# Substitutions in a minibinder against a MarR family regulator

The starting design is a 93-residue minibinder that lays its second and third helices against a MarR family DNA-binding transcriptional regulator from Methanobrevibacter. All structures and binding outcomes here are computed estimates, and none has been measured.

Target sequence: MSDEYFQAIKENSPVIAWIHNISLNQQKYMKSKIRGYDFGHNVRYLMFVYDNPDCSQEDLVNMFCQSKGNIAKILKKFEDDGYIKREINPKNRRKYMLNTTDKANKLIPQFRKISREWEREVGLTDDDEEFVERLKEIAVKGMKVAGD

Starting binder sequence: GKTAAELLIEHLEDFRDRHIAGELNYDKIAEFEDKFRELLHEFQKEYKNFSLKKGQEVIFIAADMFRRARAGSLSPEQAREYVDKAVKIIRQQ

Predicted structure:
């Protein structure tokens, strides 16, 4: 196949393929800037726990519309790697509360800073208010169409 | 010293005042937002009665404010309104 043919296919890719590529490229940038970074998109769950101290596994299941089994597997890996900890909920001793560890707390601000650096380098900044509002609208409608 | 709540509130009020005075550029606003998230995290660890929903609401209000500031579309009146709204929620711990 010629390079011209591949360029034509690439240029005519559907919108969702470009969104996927942007997301993958952002993670590649994170990996290039942070030694030992191997979170991929699972970093979003760690960030949620950081922003929501004492949250439950059910909170993540509901927020990210993922299976209970998938969320449990990811949380187990984060716990084993020392990024999150479980504590018994004093108001309901049959439930656990999730919190980030000091190890994670030292890294997460760096992840945000480097993510913002990437956004500026590629021009995916949040100062285009019209563009950002359109993205938010699509995200909300996508959740509704999927049955949320 | 100062409580986690006092540090968080003072940070938001400092942002408001410096923004109104025209002292902040894009990078300084981004630094304010990074510090805000760290201070909110410490506040939520200390104040267990501060619900998940209230935390998400404060993050939404502040993130929207910081975004508008970086875009150059945050007026002095809006800065006061956003900060007052966030501070009101923080004080309900």
């Amino acid at each position: 196949m010629s390079d011209e043919y591949f360029q034509a296919i690439k240029e005519n890719s559907p919108v969702i393929a470009w969104i996927h590529n942007i997301s993958l490229n952002q993670q590649k940038y994170m990996k290039s800037k942070i030694r030992g970074y191997d979170f991929g998109h699972n970093v979003r769950y760690l960030m949620f726990v950081y922003d929501n101290p004492d949250c439950s596994q059910e909170d993540l299941v509901n927020m990210f519309c993922q299976s209970k089994g998938n969320i449990a597997k990811i949380l187990k890996k984060f716990e084993d790697d020392g990024y999150i900890k479980r504590e018994i909920n004093p108001k309901n001793r049959r439930k656990y509360m999730l919190n980030t560890t000091d190890k994670a707390n030292k890294l997460i601000p760096q992840f945000r800073k480097i993510s913002r650096e990437w956004e500026r380098e590629v021009g995916l900044t949040d100062d285009d208010e019209e563009f950002v509002e359109r993205l938010k609208e699509i995200a909300v409608k996508g959740m509704k169409v999927a049955g949320d | 010293g100062k409580t986690a709540a006092e540090l968080l509130i003072e940070h938001l009020e400092d942002f408001r005042d410096r923004h109104i005075a025209g002292e902040l550029n894009y990078d300084k606003i981004a630094e304010f937002e990074d510090k805000f998230r760290e201070l909110l995290h410490e506040f939520q660890k200390e104040y267990k009665n501060f619900s998940l929903k209230k935390g998400q609401e404060v993050i939404f209000i502040a993130a929207d404010m910081f975004r508008r500031a970086r875009a150059g579309s945050l007026s002095p009146e809006q800065a006061r309104e956003y900060v007052d709204k966030a501070v009101k929620i923080i004080r309900q711990q």

Binder helix 2 runs from target R120, R116 and R112 toward target Y50 and P53. Helix 3 reaches from target N52 and D51 to an acidic stretch around target D126. This design is the current lead until a mutant outranks it.

## 1. I59Y/S73R

What verdict does I59Y/S73R get for binding the target?

Unfavourable; predicted binding goes down. Binder I59, on helix 3, rests against target D51, while the binder's loop residue S73 hydrogen-bonds to target E129. Both replacements are bulkier and may fit poorly, but the mutant cannot be placed reliably, so the cause stays open.

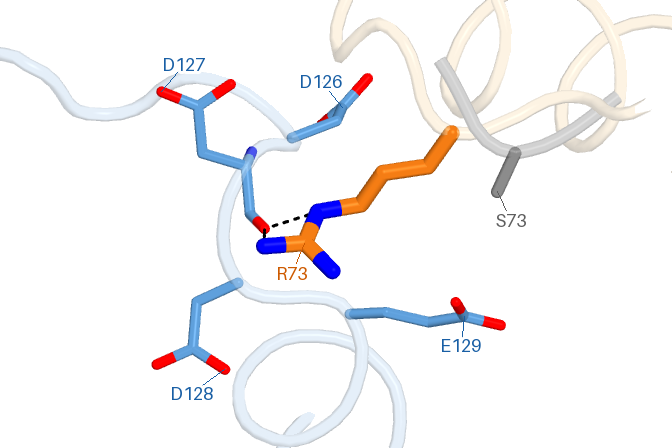
Binder S73R beside target D126, D127, D128 and E129, with the old side chain gray, the new one orange and target residues blue. Throughout, dashed lines are the polar contacts of just the one model drawn; only those that persist from model to model count as bonds in the text.

## 2. A30L/R37I

Does A30L/R37I raise binding?

It doesn't; it is predicted to lower it. On binder helix 2, A30 sits against target R116, and R37 forms a salt bridge with target D51 while lying near the like-charged target R112. Isoleucine cannot keep that bridge, and leucine needs more room than alanine. Either could matter, though no dependable binding arrangement emerges to show it.

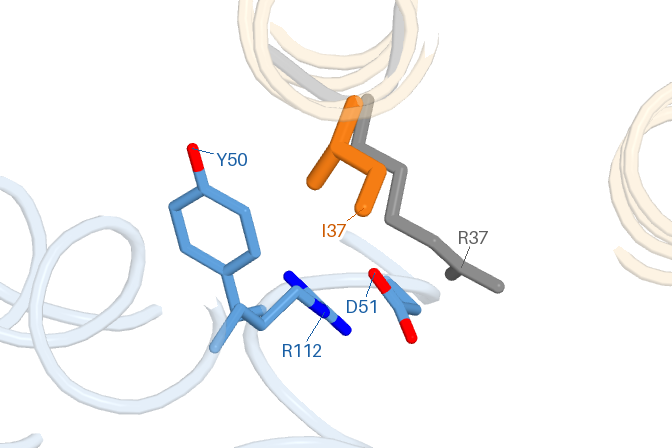
Binder R37I, laid onto the earlier design's pose, with target Y50, D51 and R112.

## 3. E38V/H41Y

What happens to binding with E38V/H41Y?

Modelled binding gets weaker. On binder helix 2, E38 touches target P109, and H41 lies against target Y50 and hydrogen-bonds to its backbone. The longer tyrosine may be unable to reproduce that bond, but the mutant's position is uncertain and neither substitution is tested alone.

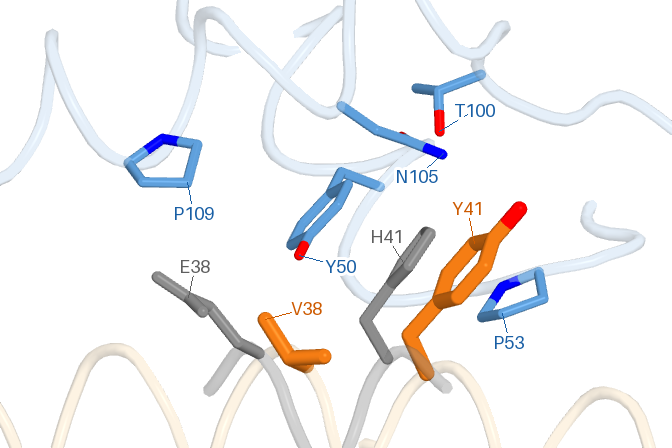
Binder H41Y and E38V with target Y50, P53, T100, N105 and P109.

## 4. E33N/L52A

Is binding enhanced in the E33N/L52A mutant?

No, it is predicted to diminish. Binder E33, on helix 2, only grazes target R116, whereas binder L52, on helix 3, nestles against target N52 and D59. Alanine would plausibly leave that patch uncovered, although the new contacts cannot be assigned.

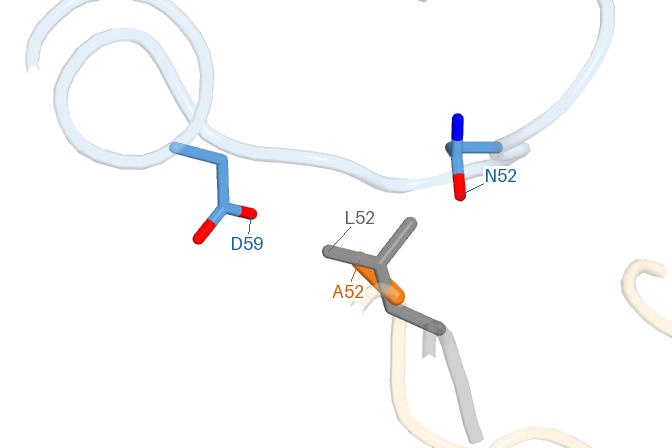
Binder L52A with target N52 and D59.

## 5. R37Y/L52I

Is R37Y/L52I favourable or unfavourable for binding?

Favourable, by a large predicted margin. Binder Y37 gives up the salt bridge to target D51 but still leans on target R112, presumably without arginine's charge repulsion. Binder I52 keeps target N52 and trades target D59 for F48, a natural partner for a hydrophobic side chain.

Elsewhere, binder Y26 gains a hydrogen bond to the target R116 backbone, binder Q56 meets target F48, and binder D64 pairs with target K136. Binder D27, E38 and K48 lose contacts with target R120, P109 and D54, respectively. The credit cannot be divided, and both substitutions enter the current lead.

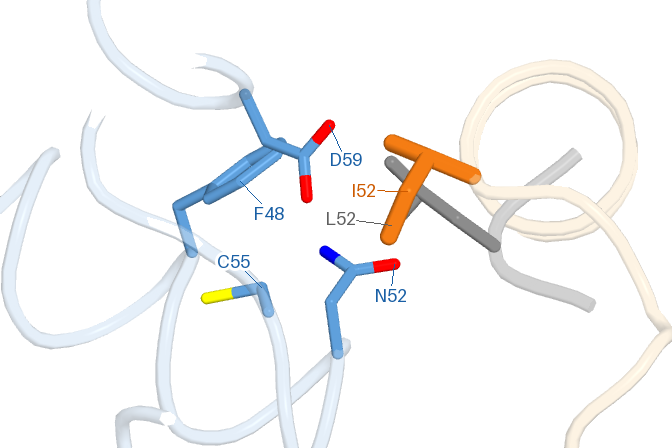
Binder L52I with target F48, N52, C55 and D59.

## 6. D34E/H41I

True or false: compared with the current lead, D34E/H41I changes binding very little?

False; computed binding deteriorates. On helix 2, binder E34 keeps aspartate's salt bridge to target R116 and also reaches target R112. Binder I41 still touches target Y50 and P53 and, like binder Y37, picks up target D51. However, the hydrogen bond to the target Y50 backbone disappears, a loss that may outweigh the added contacts.

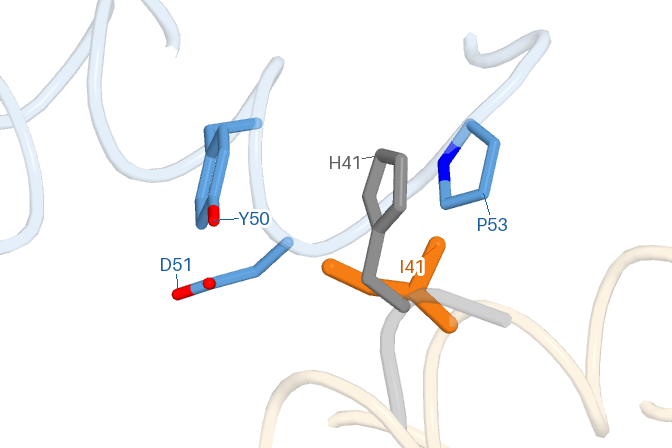
Binder H41I with target Y50, D51 and P53.

## 7. Y26W/Q44M

What is the verdict on Y26W/Q44M?

Favourable; predicted binding goes up sharply. On helix 2, binder W26 loses tyrosine's hydrogen bond to the target R116 backbone but lies against both R116 and R120 of the target. A broad aromatic ring suits arginine's long, flat-tipped side chain, which may explain the gain. Further along the helix, binder M44 only skims target D51, N52 and P53, where glutamine hydrogen-bonds to N52 and rests on P53. Neither effect is isolated, and both substitutions carry forward.

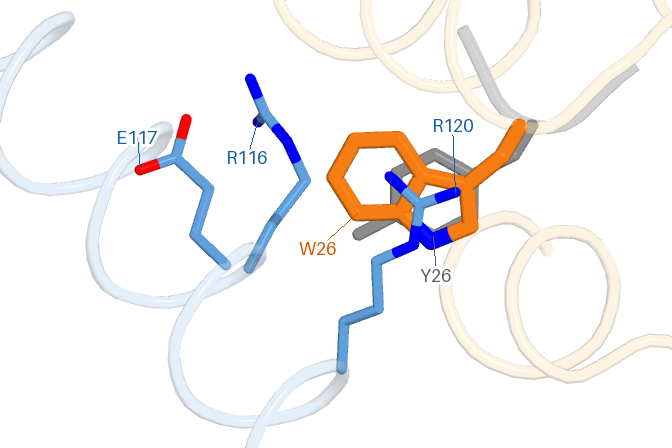
Binder Y26W with target R116, E117 and R120.

## 8. K45V/R68N

Does K45V/R68N raise binding?

No, it lowers predicted binding. Binder position 45, on helix 2, touches target P53 with either side chain. On helix 3, binder R68 forms salt bridges with target E129 and E133, whereas the short, neutral N68 scarcely reaches E129. Binder R67 also loses its bridge to target E129, and binder A71 and S73 lose contacts with target D126. This acidic patch appears to need the positive charge.

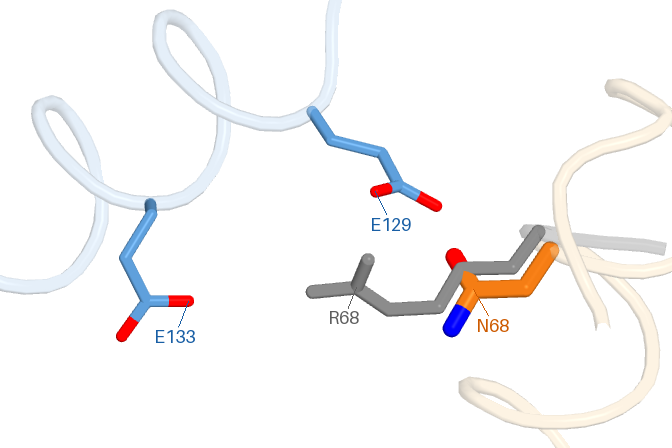
Binder R68N with target E129 and E133.

## 9. E33P/E38K

What happens if we go with E33P/E38K?

Predicted binding gets much weaker. In the current lead, binder E33 forms a salt bridge with target R116, and binder E38 just brushes target Y50. Proline removes that bridge and probably distorts helix 2, while lysine reverses a charge. Without a trustworthy structure of the mutant complex, these remain possible causes only.

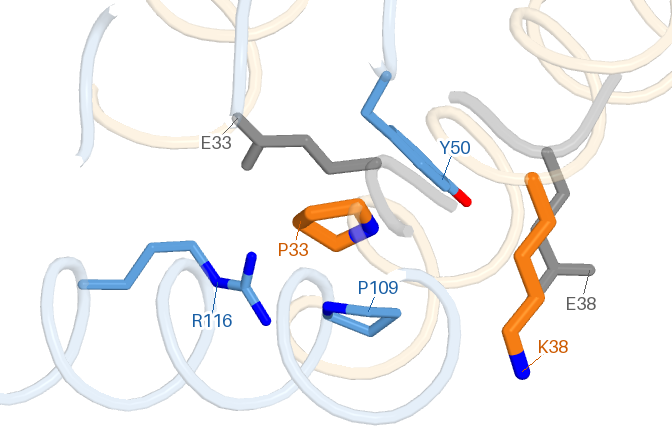
Binder E33P and E38K with target Y50, P109 and R116.

## 10. W26Y/K45F

Is binding enhanced by W26Y/K45F?

No, it is greatly diminished in the prediction, and the binder finds no convincing placement. Returning binder W26 to tyrosine shrinks the ring covering target R116 and R120, while replacing binder K45 puts a rigid ring beside target P53. The result fits a preference for tryptophan, though phenylalanine may share the blame.

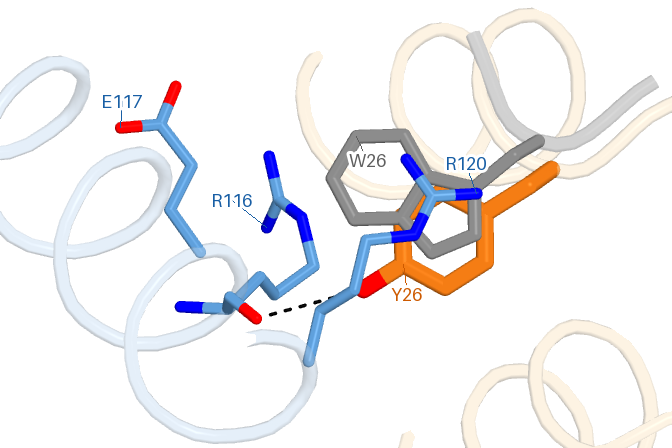
Binder W26Y with target R116, E117 and R120.

## 11. E38V/L40H

Is E38V/L40H favourable or unfavourable?

Favourable, as modelled. Binder V38, like the glutamate it replaces, hardly meets target Y50. Binder H40, also on helix 2, makes a glancing contact with target D51, where leucine has no steady partner. These contacts do not explain the gain. Both substitutions join the current lead, and E38V's presence here suggests that H41Y is the likelier problem in mutant 3.

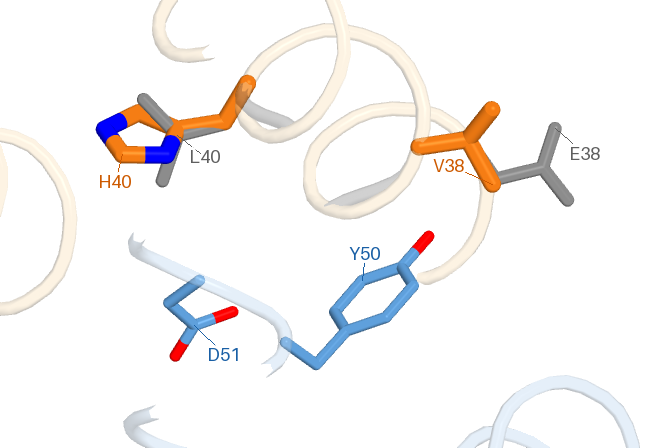
Binder E38V and L40H with target Y50 and D51.

## 12. A30L/I59L

True or false: A30L/I59L leaves binding close to that of the current lead?

False; predicted binding deteriorates. Binder positions 30 and 59 keep their respective partners, target R116 and D51, but binder W26 loses its contact with target R116. Leucine at 30 may come between the ring and that arginine, and a preference for a small residue there would also fit mutant 2.

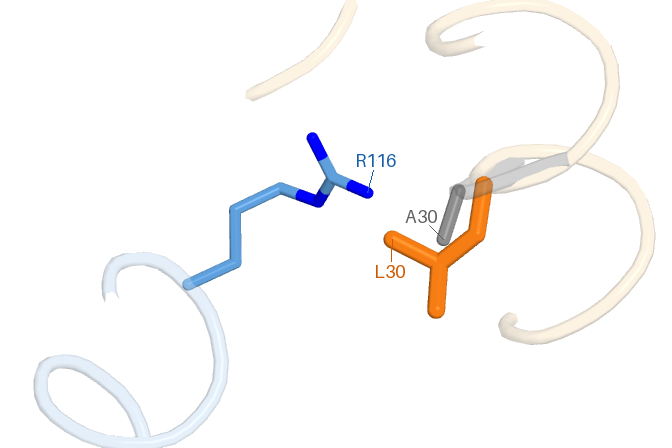
Binder A30L with target R116.

## 13. H41F/I59Y

What verdict does H41F/I59Y earn?

Unfavourable; computed binding falls steeply. Phenylalanine cannot make binder H41's hydrogen bond to the target Y50 backbone, and tyrosine may crowd the spot where binder I59 meets target D51. Both ideas agree with earlier mutants, but this complex is too uncertain to confirm either.

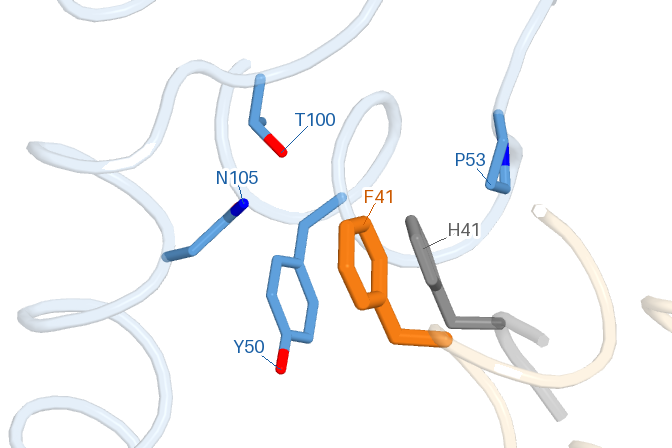
Binder H41F with target Y50, P53, T100 and N105.

## 14. H41R/I59L

Does H41R/I59L raise binding?

It doesn't; predicted binding is about flat, and the current lead stays. Binder R41 preserves histidine's hydrogen bond to the target Y50 backbone and its contacts with target Y50 and P53. Binder L59 meets target D51 as isoleucine does. That tolerance points to A30L as the probable liability in mutant 12.

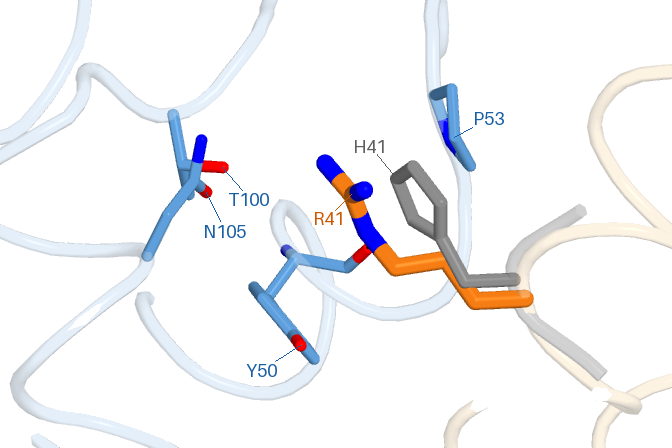
Binder H41R with target Y50, P53, T100 and N105.

## 15. D27P/I52T

What happens to binding with D27P/I52T?

It is expected to get weaker. Binder position 27 has no lasting target contact before or after, though proline could alter helix 2. Binder T52 retains target F48 and N52 but loses target D59, which I52 reaches in the current lead. The smaller, more polar threonine probably covers this patch less well.

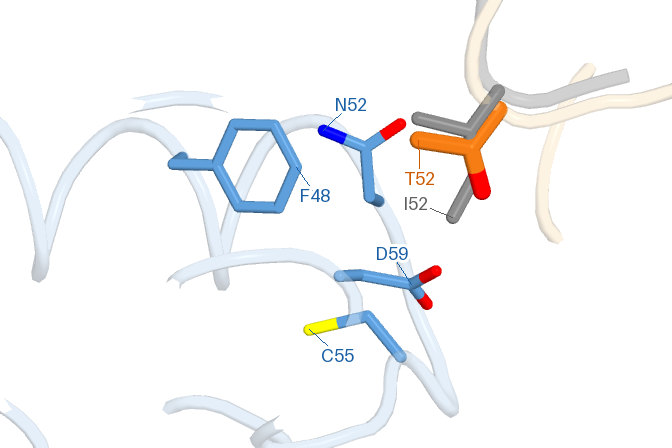
Binder I52T with target F48, N52, C55 and D59.

## Which design ranks best?

Mutant 11 does, with predicted binding far better than the start's. It carries Y26W/R37Y/E38V/L40H/Q44M/L52I.

Final binder sequence: GKTAAELLIEHLEDFRDRHIAGELNWDKIAEFEDKFYVLHHEFMKEYKNFSIKKGQEVIFIAADMFRRARAGSLSPEQAREYVDKAVKIIRQQ

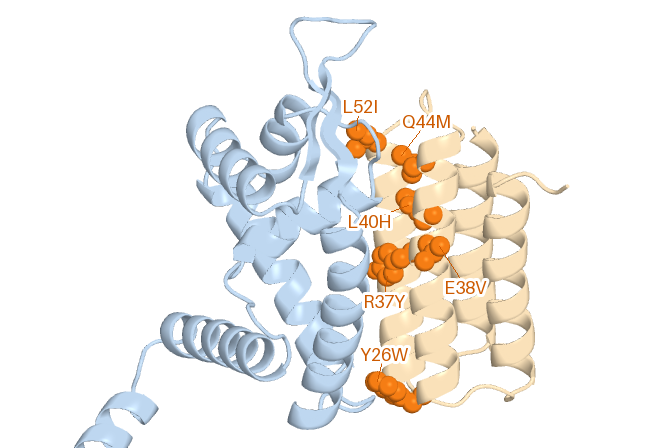
The whole final complex, with the target pale blue, the binder pale orange and side chains that differ from the start as orange spheres.

## What does this target want from a binder?

Because the substitutions come in pairs, preferences at single positions are inferences. Against target R112, R116 and R120, the predictions favour aromatic side chains at binder W26 and Y37, a small A30, and an acidic D34. Binder position 41 appears to need a hydrogen-bond donor that fits the target Y50 backbone, either histidine or arginine. Aliphatic side chains suit binder I52 near target F48, and binder I59 or L59 near target D51. Target E119, E129 and E133 call for positive charge, supplied by binder R67, R68 and R70. Binder V38, H40 and M44 belong to favoured pairs but have no clear interface role.

In the binder, the predictions argue against proline at 33, extra bulk at 30, tyrosine at 59, a smaller residue at 52, isoleucine, phenylalanine or tyrosine at 41, and loss of the charge at 68.